# Editing a minibinder against an Actinocorallia DUF6221 family protein

The target is a DUF6221 family protein from Actinocorallia.

Target sequence: MEDLVTFLKARLDRDEAVARACMGASWRVAPGGRVRVDAWPETAGDGQPEKQGFVASAENEAYVEHIVRNDPKQVLRRVVGQRRVVALYEKEQWARQRGVPGSGVLEDVLRGLASQYSDHPAYRSEWA

Starting binder: MNIDGLRVDIEPDFVVVSFNEKGTLIVLRLEKGGIAKVYYIRDEDPEIYNRSSFKEFLKRQSSLSEKQREIILSLFDSL

Here is the predicted structure of the unmutated complex.
Amino acid sequence: MEDLVTFLKARLDRDEAVARACMGASWRVAPGGRVRVDAWPETAGDGQPEKQGFVASAENEAYVEHIVRNDPKQVLRRVVGQRRVVALYEKEQWARQRGVPGSGVLEDVLRGLASQYSDHPAYRSEWA
Amino acid sequence: MNIDGLRVDIEPDFVVVSFNEKGTLIVLRLEKGGIAKVYYIRDEDPEIYNRSSFKEFLKRQSSLSEKQREIILSLFDSL
């Protein structure tokens, strides 16, 4: 389980780093199959903020919606939530060291969360 | 936010800085305890540096000005 926790934390750290590097956390659907940064301020940078707000374009409405629903804001929210689950597990392990029995439910939850990253070379199939 | 051409996201316990180096997005996560993590956007795992090796890393980045390197190190040292 310590290797699993280390693995999961490393994956969450990377997801957070990439999301924070994006220029604008909230995205919206725009006409013509486009994705743009939502509420991009007029004073952000070089005087053409709506041009800087372009994220992507896609031919399929489902792709556009998928991209928007997985913007940096949503990624950061999911990272925060998963870090809280990891913290609860670590608190349970701290208590187990002091003789308080645990149920194993949080271990199963962490195994499920780690499966999101099953394509990563350090993922271990025995965690499934 | 933008500080002297650098993309910066400041939190109480860490700072994220990003810039382009020859067409590759580099993302720095500067942490308390003198740890700097360097993410290349294509890679799954960071390179990990201490304060002195991180200063040498910054010198190797041709897209960074001396002023930008000083800003990054100042942000790192403020943690």

All structures and binding changes described here were computed by a prediction model, and none was measured in the lab.

## 1. Phe14→Trp

Phe14→Trp made the modelled interaction weaker. In the starting binder, Phe14 sat on the second of the strands facing the target and rested against the target's Arg20. With tryptophan, the binder could not be placed reliably, perhaps because the larger ring did not fit beside that arginine. The starting design remained the current lead.

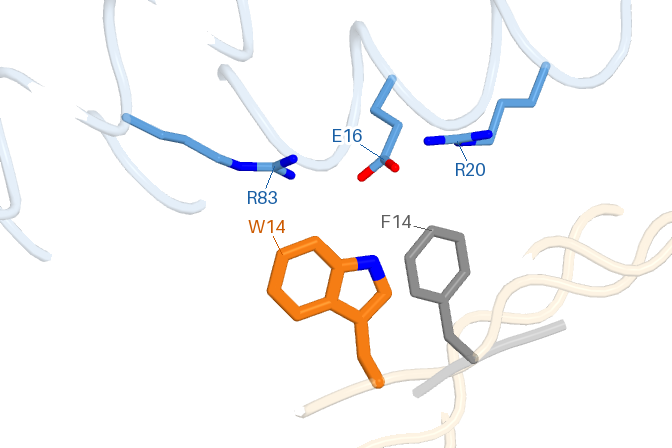
Phe14→Trp near target Glu16, Arg20 and Arg83, with the old side chain in gray, the new one in orange and target residues in blue. Only one of the repeated predictions is pictured each time, with dashes for its possible hydrogen bonds; a bond that most other predictions lack is treated as absent in the text.

## 2. Asp45→Asn

Asp45→Asn was predicted to be damaging. The binder's loop residue Asp45 had formed a salt bridge with target Arg11, and the edited design had no dependable binding position. Asparagine keeps the shape of aspartate but drops its charge, which suggests that the charge mattered.

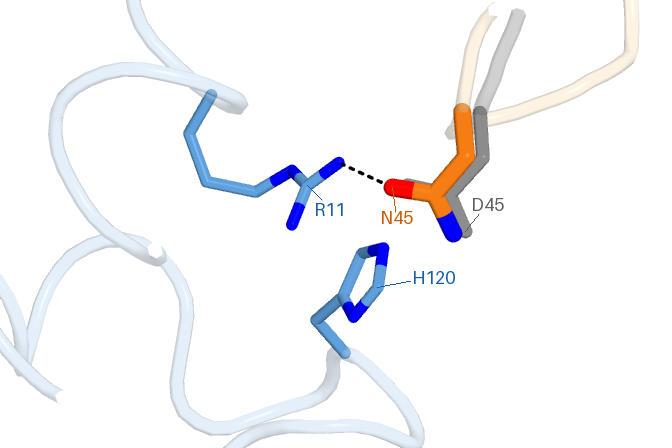
Asp45→Asn with target Arg11 and His120.

## 3. Asp45→Thr

With Asp45→Thr, the modelled interaction got weaker, and the binder's placement was again uncertain. Threonine can form hydrogen bonds but cannot replace the salt bridge to target Arg11. Both neutral replacements thus pointed to a need for negative charge in this loop.

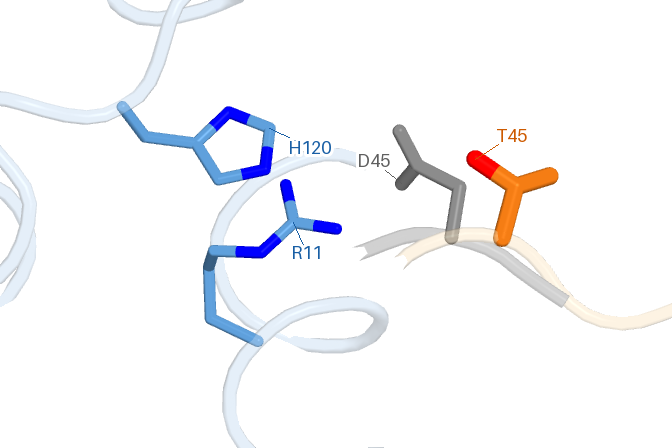
Asp45→Thr beside target Arg11 and His120.

## 4. Ile41→Ala + Glu44→Ala

Ile41→Ala + Glu44→Ala was predicted to be severely damaging. In the binder's loop, Ile41 had touched target Val18 and made a backbone hydrogen bond to Arg14. Glu44 had lain against the target's Arg14 and His120, with a salt bridge to Arg14 and a backbone hydrogen bond to Arg11. No convincing complex emerged, and this design could not separate the loss of hydrophobic contact from the loss of charge.

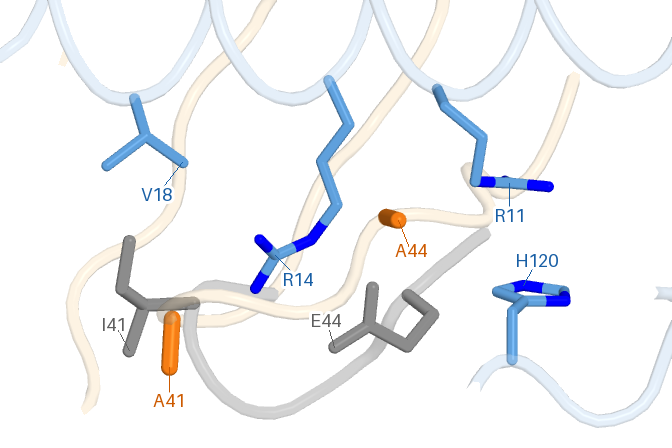
Ile41→Ala + Glu44→Ala laid onto the earlier design's pose, with target Arg11, Arg14, Val18 and His120.

## 5. Arg7→Trp + Ile41→Trp

The modelled interaction became much weaker with Arg7→Trp + Ile41→Trp. The binder's strand residue Arg7 had leaned on target Met23, and Ile41 on target Val18. Both partners are hydrophobic, yet the tryptophans left the docking unresolved. Either ring, or both, may have been too bulky.

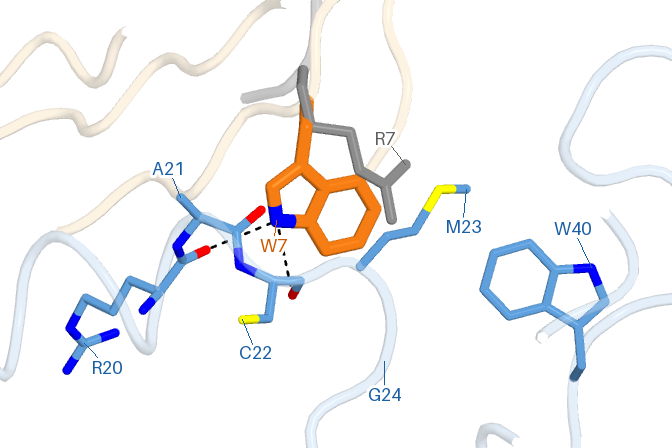
Arg7→Trp near target Arg20, Ala21, Cys22, Met23, Gly24 and Trp40.

## 6. Pro46→Asp

Pro46→Asp was predicted to be advantageous, and this design became the current lead. Proline had made no lasting contact from the binder's loop, whereas aspartate formed salt bridges with target Arg11 and Arg14. A carboxylate within reach of both arginines plausibly explains the gain.

Neighbouring binder contacts shifted too. Glu44 and Asp45 gave up their salt bridges, Glu44 came to touch target Pro121, and Tyr40 took over from Ile41 in making a backbone hydrogen bond to target Arg14.

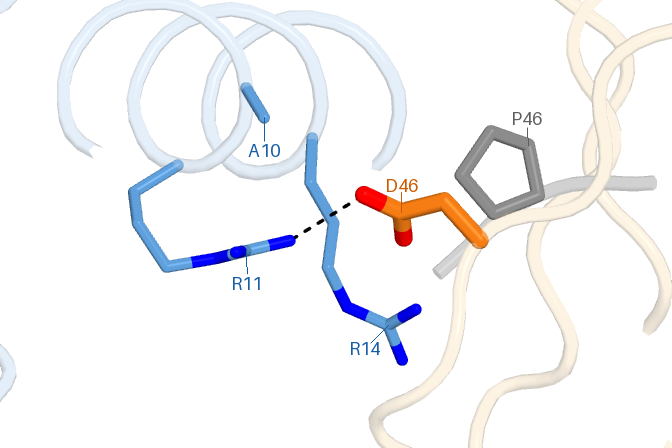
Pro46→Asp with target Ala10, Arg11 and Arg14.

## 7. Val27→Ala + Arg29→Leu

Val27→Ala + Arg29→Leu greatly weakened the modelled interaction. On one binder strand, Val27 had covered target Ala17 and Ala21, while Arg29 had paired with target Glu16 despite lying near the positive Arg83. The edits trimmed a hydrophobic side chain and removed a charge together, so the resulting loss of a credible binding mode could not be assigned to either.

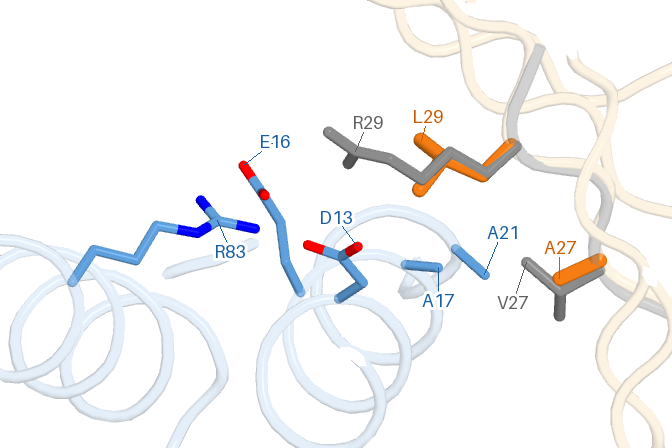
Val27→Ala + Arg29→Leu laid onto the earlier design's pose, with target Asp13, Glu16, Ala17, Ala21 and Arg83.

## 8. Asp46→Asn

Asp46→Asn was predicted to be highly damaging. The binder's aspartate had bridged target Arg11 and Arg14, and its neutral counterpart gave no trustworthy complex. Since the two side chains are almost the same size, the benefit of Asp46 probably came from its charge, beyond simply replacing proline.

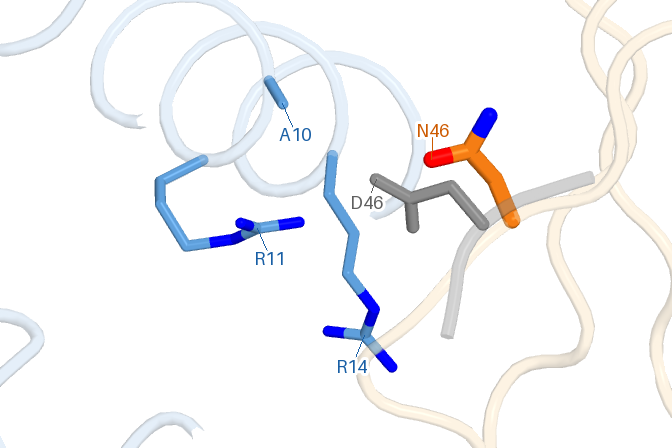
Asp46→Asn facing target Ala10, Arg11 and Arg14.

## 9. Tyr40→Leu

Tyr40→Leu was predicted to be tolerated, with no clear gain, so the current lead kept tyrosine. This binder strand position reached target Arg14 through a backbone hydrogen bond, which leucine preserved. That likely explains why the ring was dispensable. Binder Arg29 also picked up a salt bridge to target Asp13, without an evident benefit.

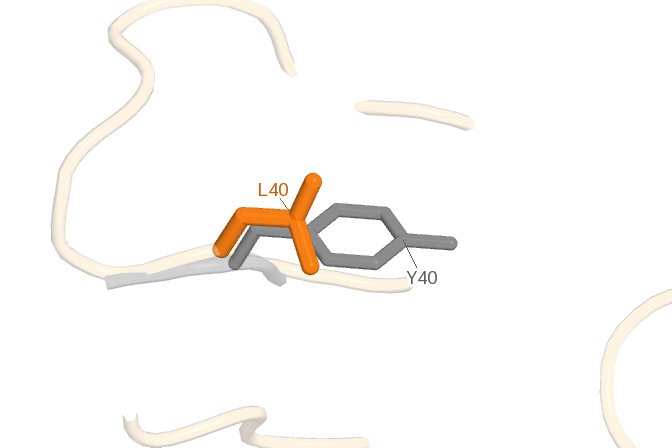
Tyr40→Leu, with no target residue close enough to be drawn.

## 10. Ile41→Tyr

Ile41→Tyr left the modelled interaction far weaker. The binder's isoleucine had nestled against target Val18, and with tyrosine the model found no reliable fit. This spot seems to suit a medium-sized aliphatic side chain. The paired designs containing alanine or tryptophan here agreed with that reading, though they could not prove it.

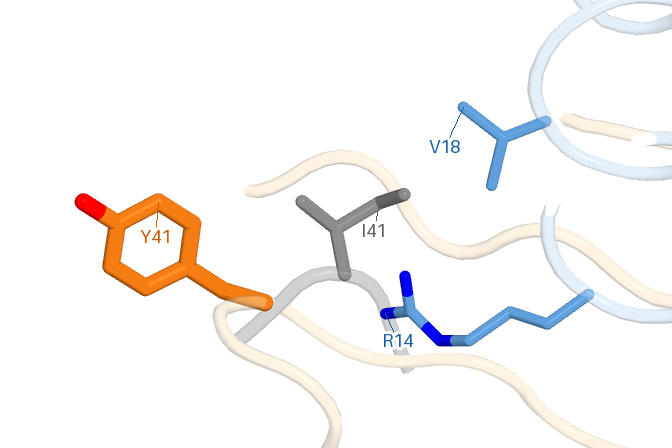
Ile41→Tyr next to target Arg14 and Val18.

## 11. Lys37→Ala

For Lys37→Ala, the prediction was a severe loss of binding. Lys37 had reached from a binder strand to form a salt bridge with target Asp13. Alanine has neither the length nor the charge for this, and the binder's position became uncertain, suggesting that the pair helped anchor the sheet.

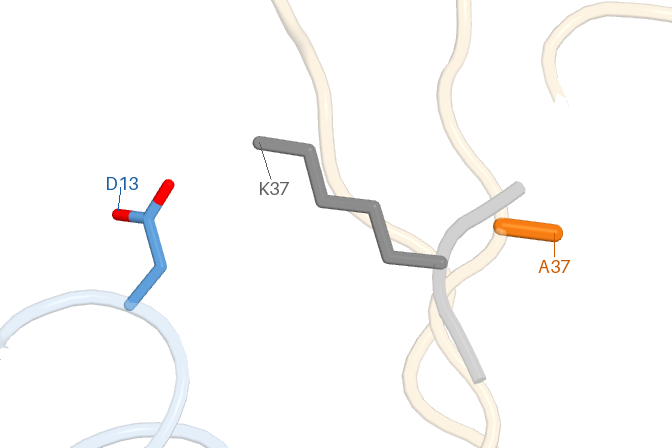
Lys37→Ala laid onto the earlier design's pose, with target Asp13.

## 12. Arg29→Leu

Arg29→Leu on its own weakened the modelled interaction. The binder's leucine only grazed target Asp13 and Ala17, and the salt bridge to Glu16 was gone. Relieving the like-charge approach to target Arg83 apparently did not compensate. The predicted loss was smaller than in design 7, which started from the same lead, implying that Val27→Ala had added harm there.

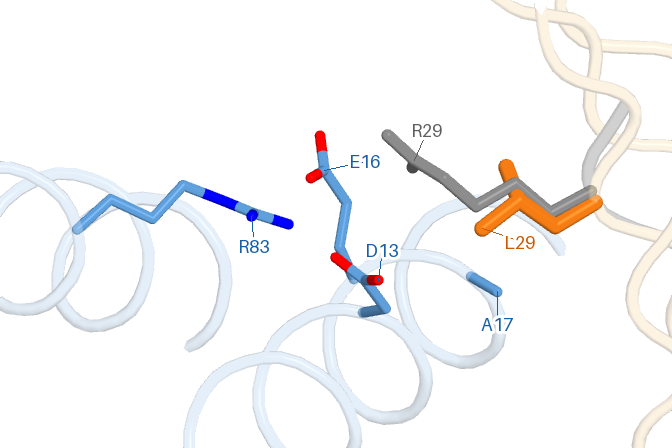
Arg29→Leu among target Asp13, Glu16, Ala17 and Arg83.

## 13. Tyr39→Leu + Tyr40→His

Tyr39→Leu + Tyr40→His made the modelled interaction much weaker, with no well-defined complex. Binder Tyr39 had lain across target Arg14 and Ala17, while Tyr40 supplied its backbone hydrogen bond to Arg14. Because position 40 had accepted leucine, losing the broad ring at 39 is the likelier cause. Histidine at 40 was never tested alone, however.

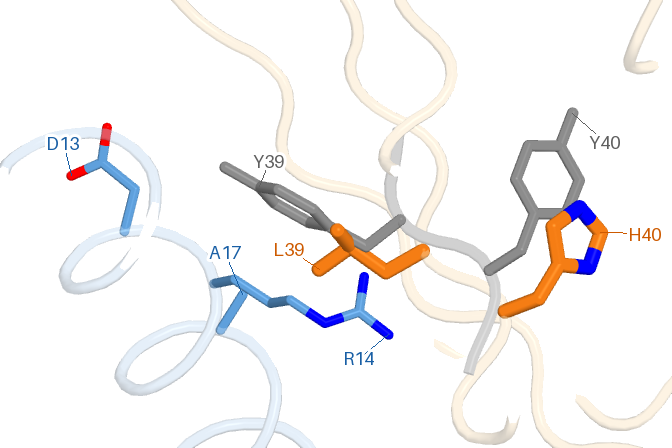
Tyr39→Leu + Tyr40→His with target Asp13, Arg14 and Ala17.

## 14. Glu44→Ala + Ser52→Lys

With Glu44→Ala + Ser52→Lys, the modelled interaction got stronger, and both edits entered the current lead. Binder Ala44 kept the backbone hydrogen bond to target His120 and the contact with Pro121, but no longer rested against His120. Position 52, in the binder's first helix, had no persistent target contact before or after.

These contacts do not explain the gain, and neither edit can take the credit alone. Glu44 had already lost its salt bridge when Asp46 arrived, which may have made it expendable in a way it need not have been in design 4.

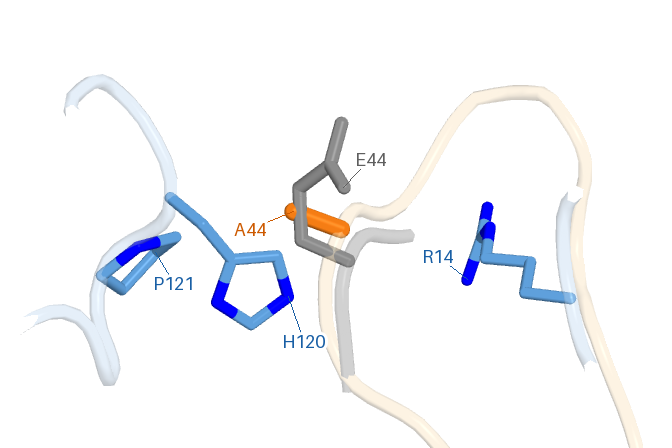
Glu44→Ala near target Arg14, His120 and Pro121.

## 15. Asp9→Ser

Asp9→Ser was predicted to be highly advantageous and was carried into the current lead. On its binder strand, serine still touched target Arg20 but lacked aspartate's salt bridge. Binder Val16, meanwhile, gained contact with target Ala21.

Since binder Glu11 already paired with Arg20, the extra carboxylate may have been redundant, and a smaller residue may have let the sheet settle closer. The contacts only partly account for so large a change.

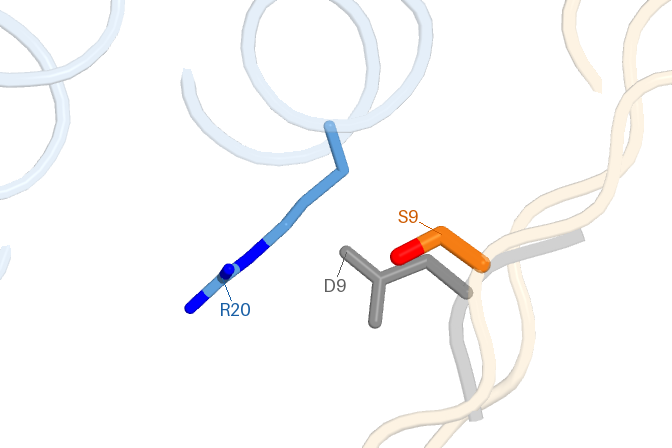
Asp9→Ser beside target Arg20.

## 16. Glu11→Asp

Glu11→Asp left the modelled interaction essentially unchanged, and the current lead retained glutamate. The binder's shorter strand residue kept the salt bridge to target Arg20 but no longer lay against it. Binder Ser9 gained a hydrogen bond to Arg20, and binder Arg7 gained one to the backbone of target Ala21. The preserved charge and these additions may have offset the lost packing.

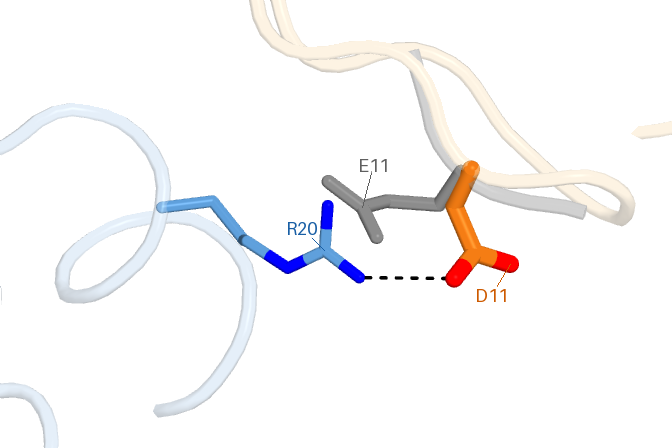
Glu11→Asp with target Arg20.

## 17. Asp46→Pro

Asp46→Pro sharply weakened the modelled interaction. Restoring the binder's original proline removed the carboxylate that engaged target Arg11 and Arg14, and the complex could no longer be modelled with confidence. Even with the later edits in place, the interface appeared to depend on Asp46.

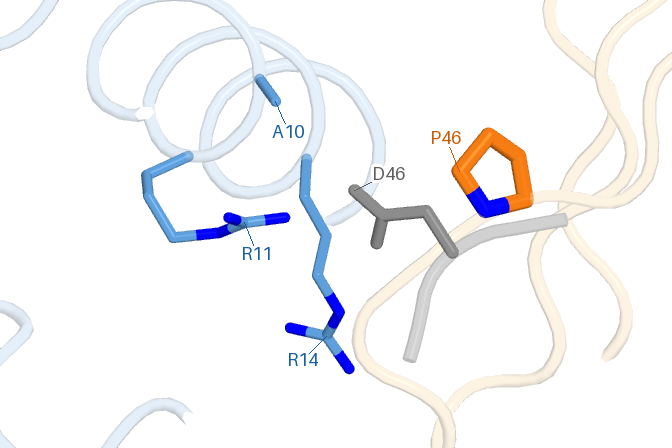
Asp46→Pro with target Ala10, Arg11 and Arg14.

## What the predictions favor for this target

The best design overall was design 15, carrying Asp9→Ser + Glu44→Ala + Pro46→Asp + Ser52→Lys. Its interface was confidently modelled, and its predicted interaction was much stronger than the starting binder's.

Final binder: MNIDGLRVSIEPDFVVVSFNEKGTLIVLRLEKGGIAKVYYIRDADDEIYNRKSFKEFLKRQSSLSEKQREIILSLFDSL

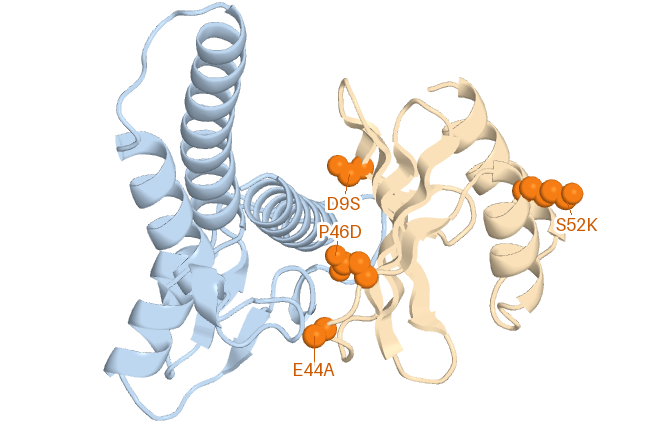
The whole final complex, with the target in pale blue, the binder in pale orange and the side chains that differ from the start as orange spheres.

The predictions favor a binder that matches the charges along the target helix running from Arg11 to Ala21. The clearest preference is for aspartate at binder position 46, facing target Arg11 and Arg14, with backbone hydrogen bonds to Arg14 from the nearby strand and loop. Positive side chains at binder 37 and 29 suit target Asp13 and Glu16. Target Arg20 is best served by glutamate or aspartate at binder 11, serine at 9 and phenylalanine at 14.

Between these charges, the models favor modest aliphatic residues: binder Val16 and Val27 over target Ala17 and Ala21, and Ile41 against target Val18. Binder Tyr39 probably earns its place across target Arg14 and Ala17. Positions 40 and 44 work largely through their backbones and appear more forgiving.

The predictions argue against removing the charge at binder 29, 37 or 46, or at 45 while it pairs with target Arg11. They also disfavor tryptophan at 14, large aromatics at 41 and an additional acid at 9, even one that forms a salt bridge.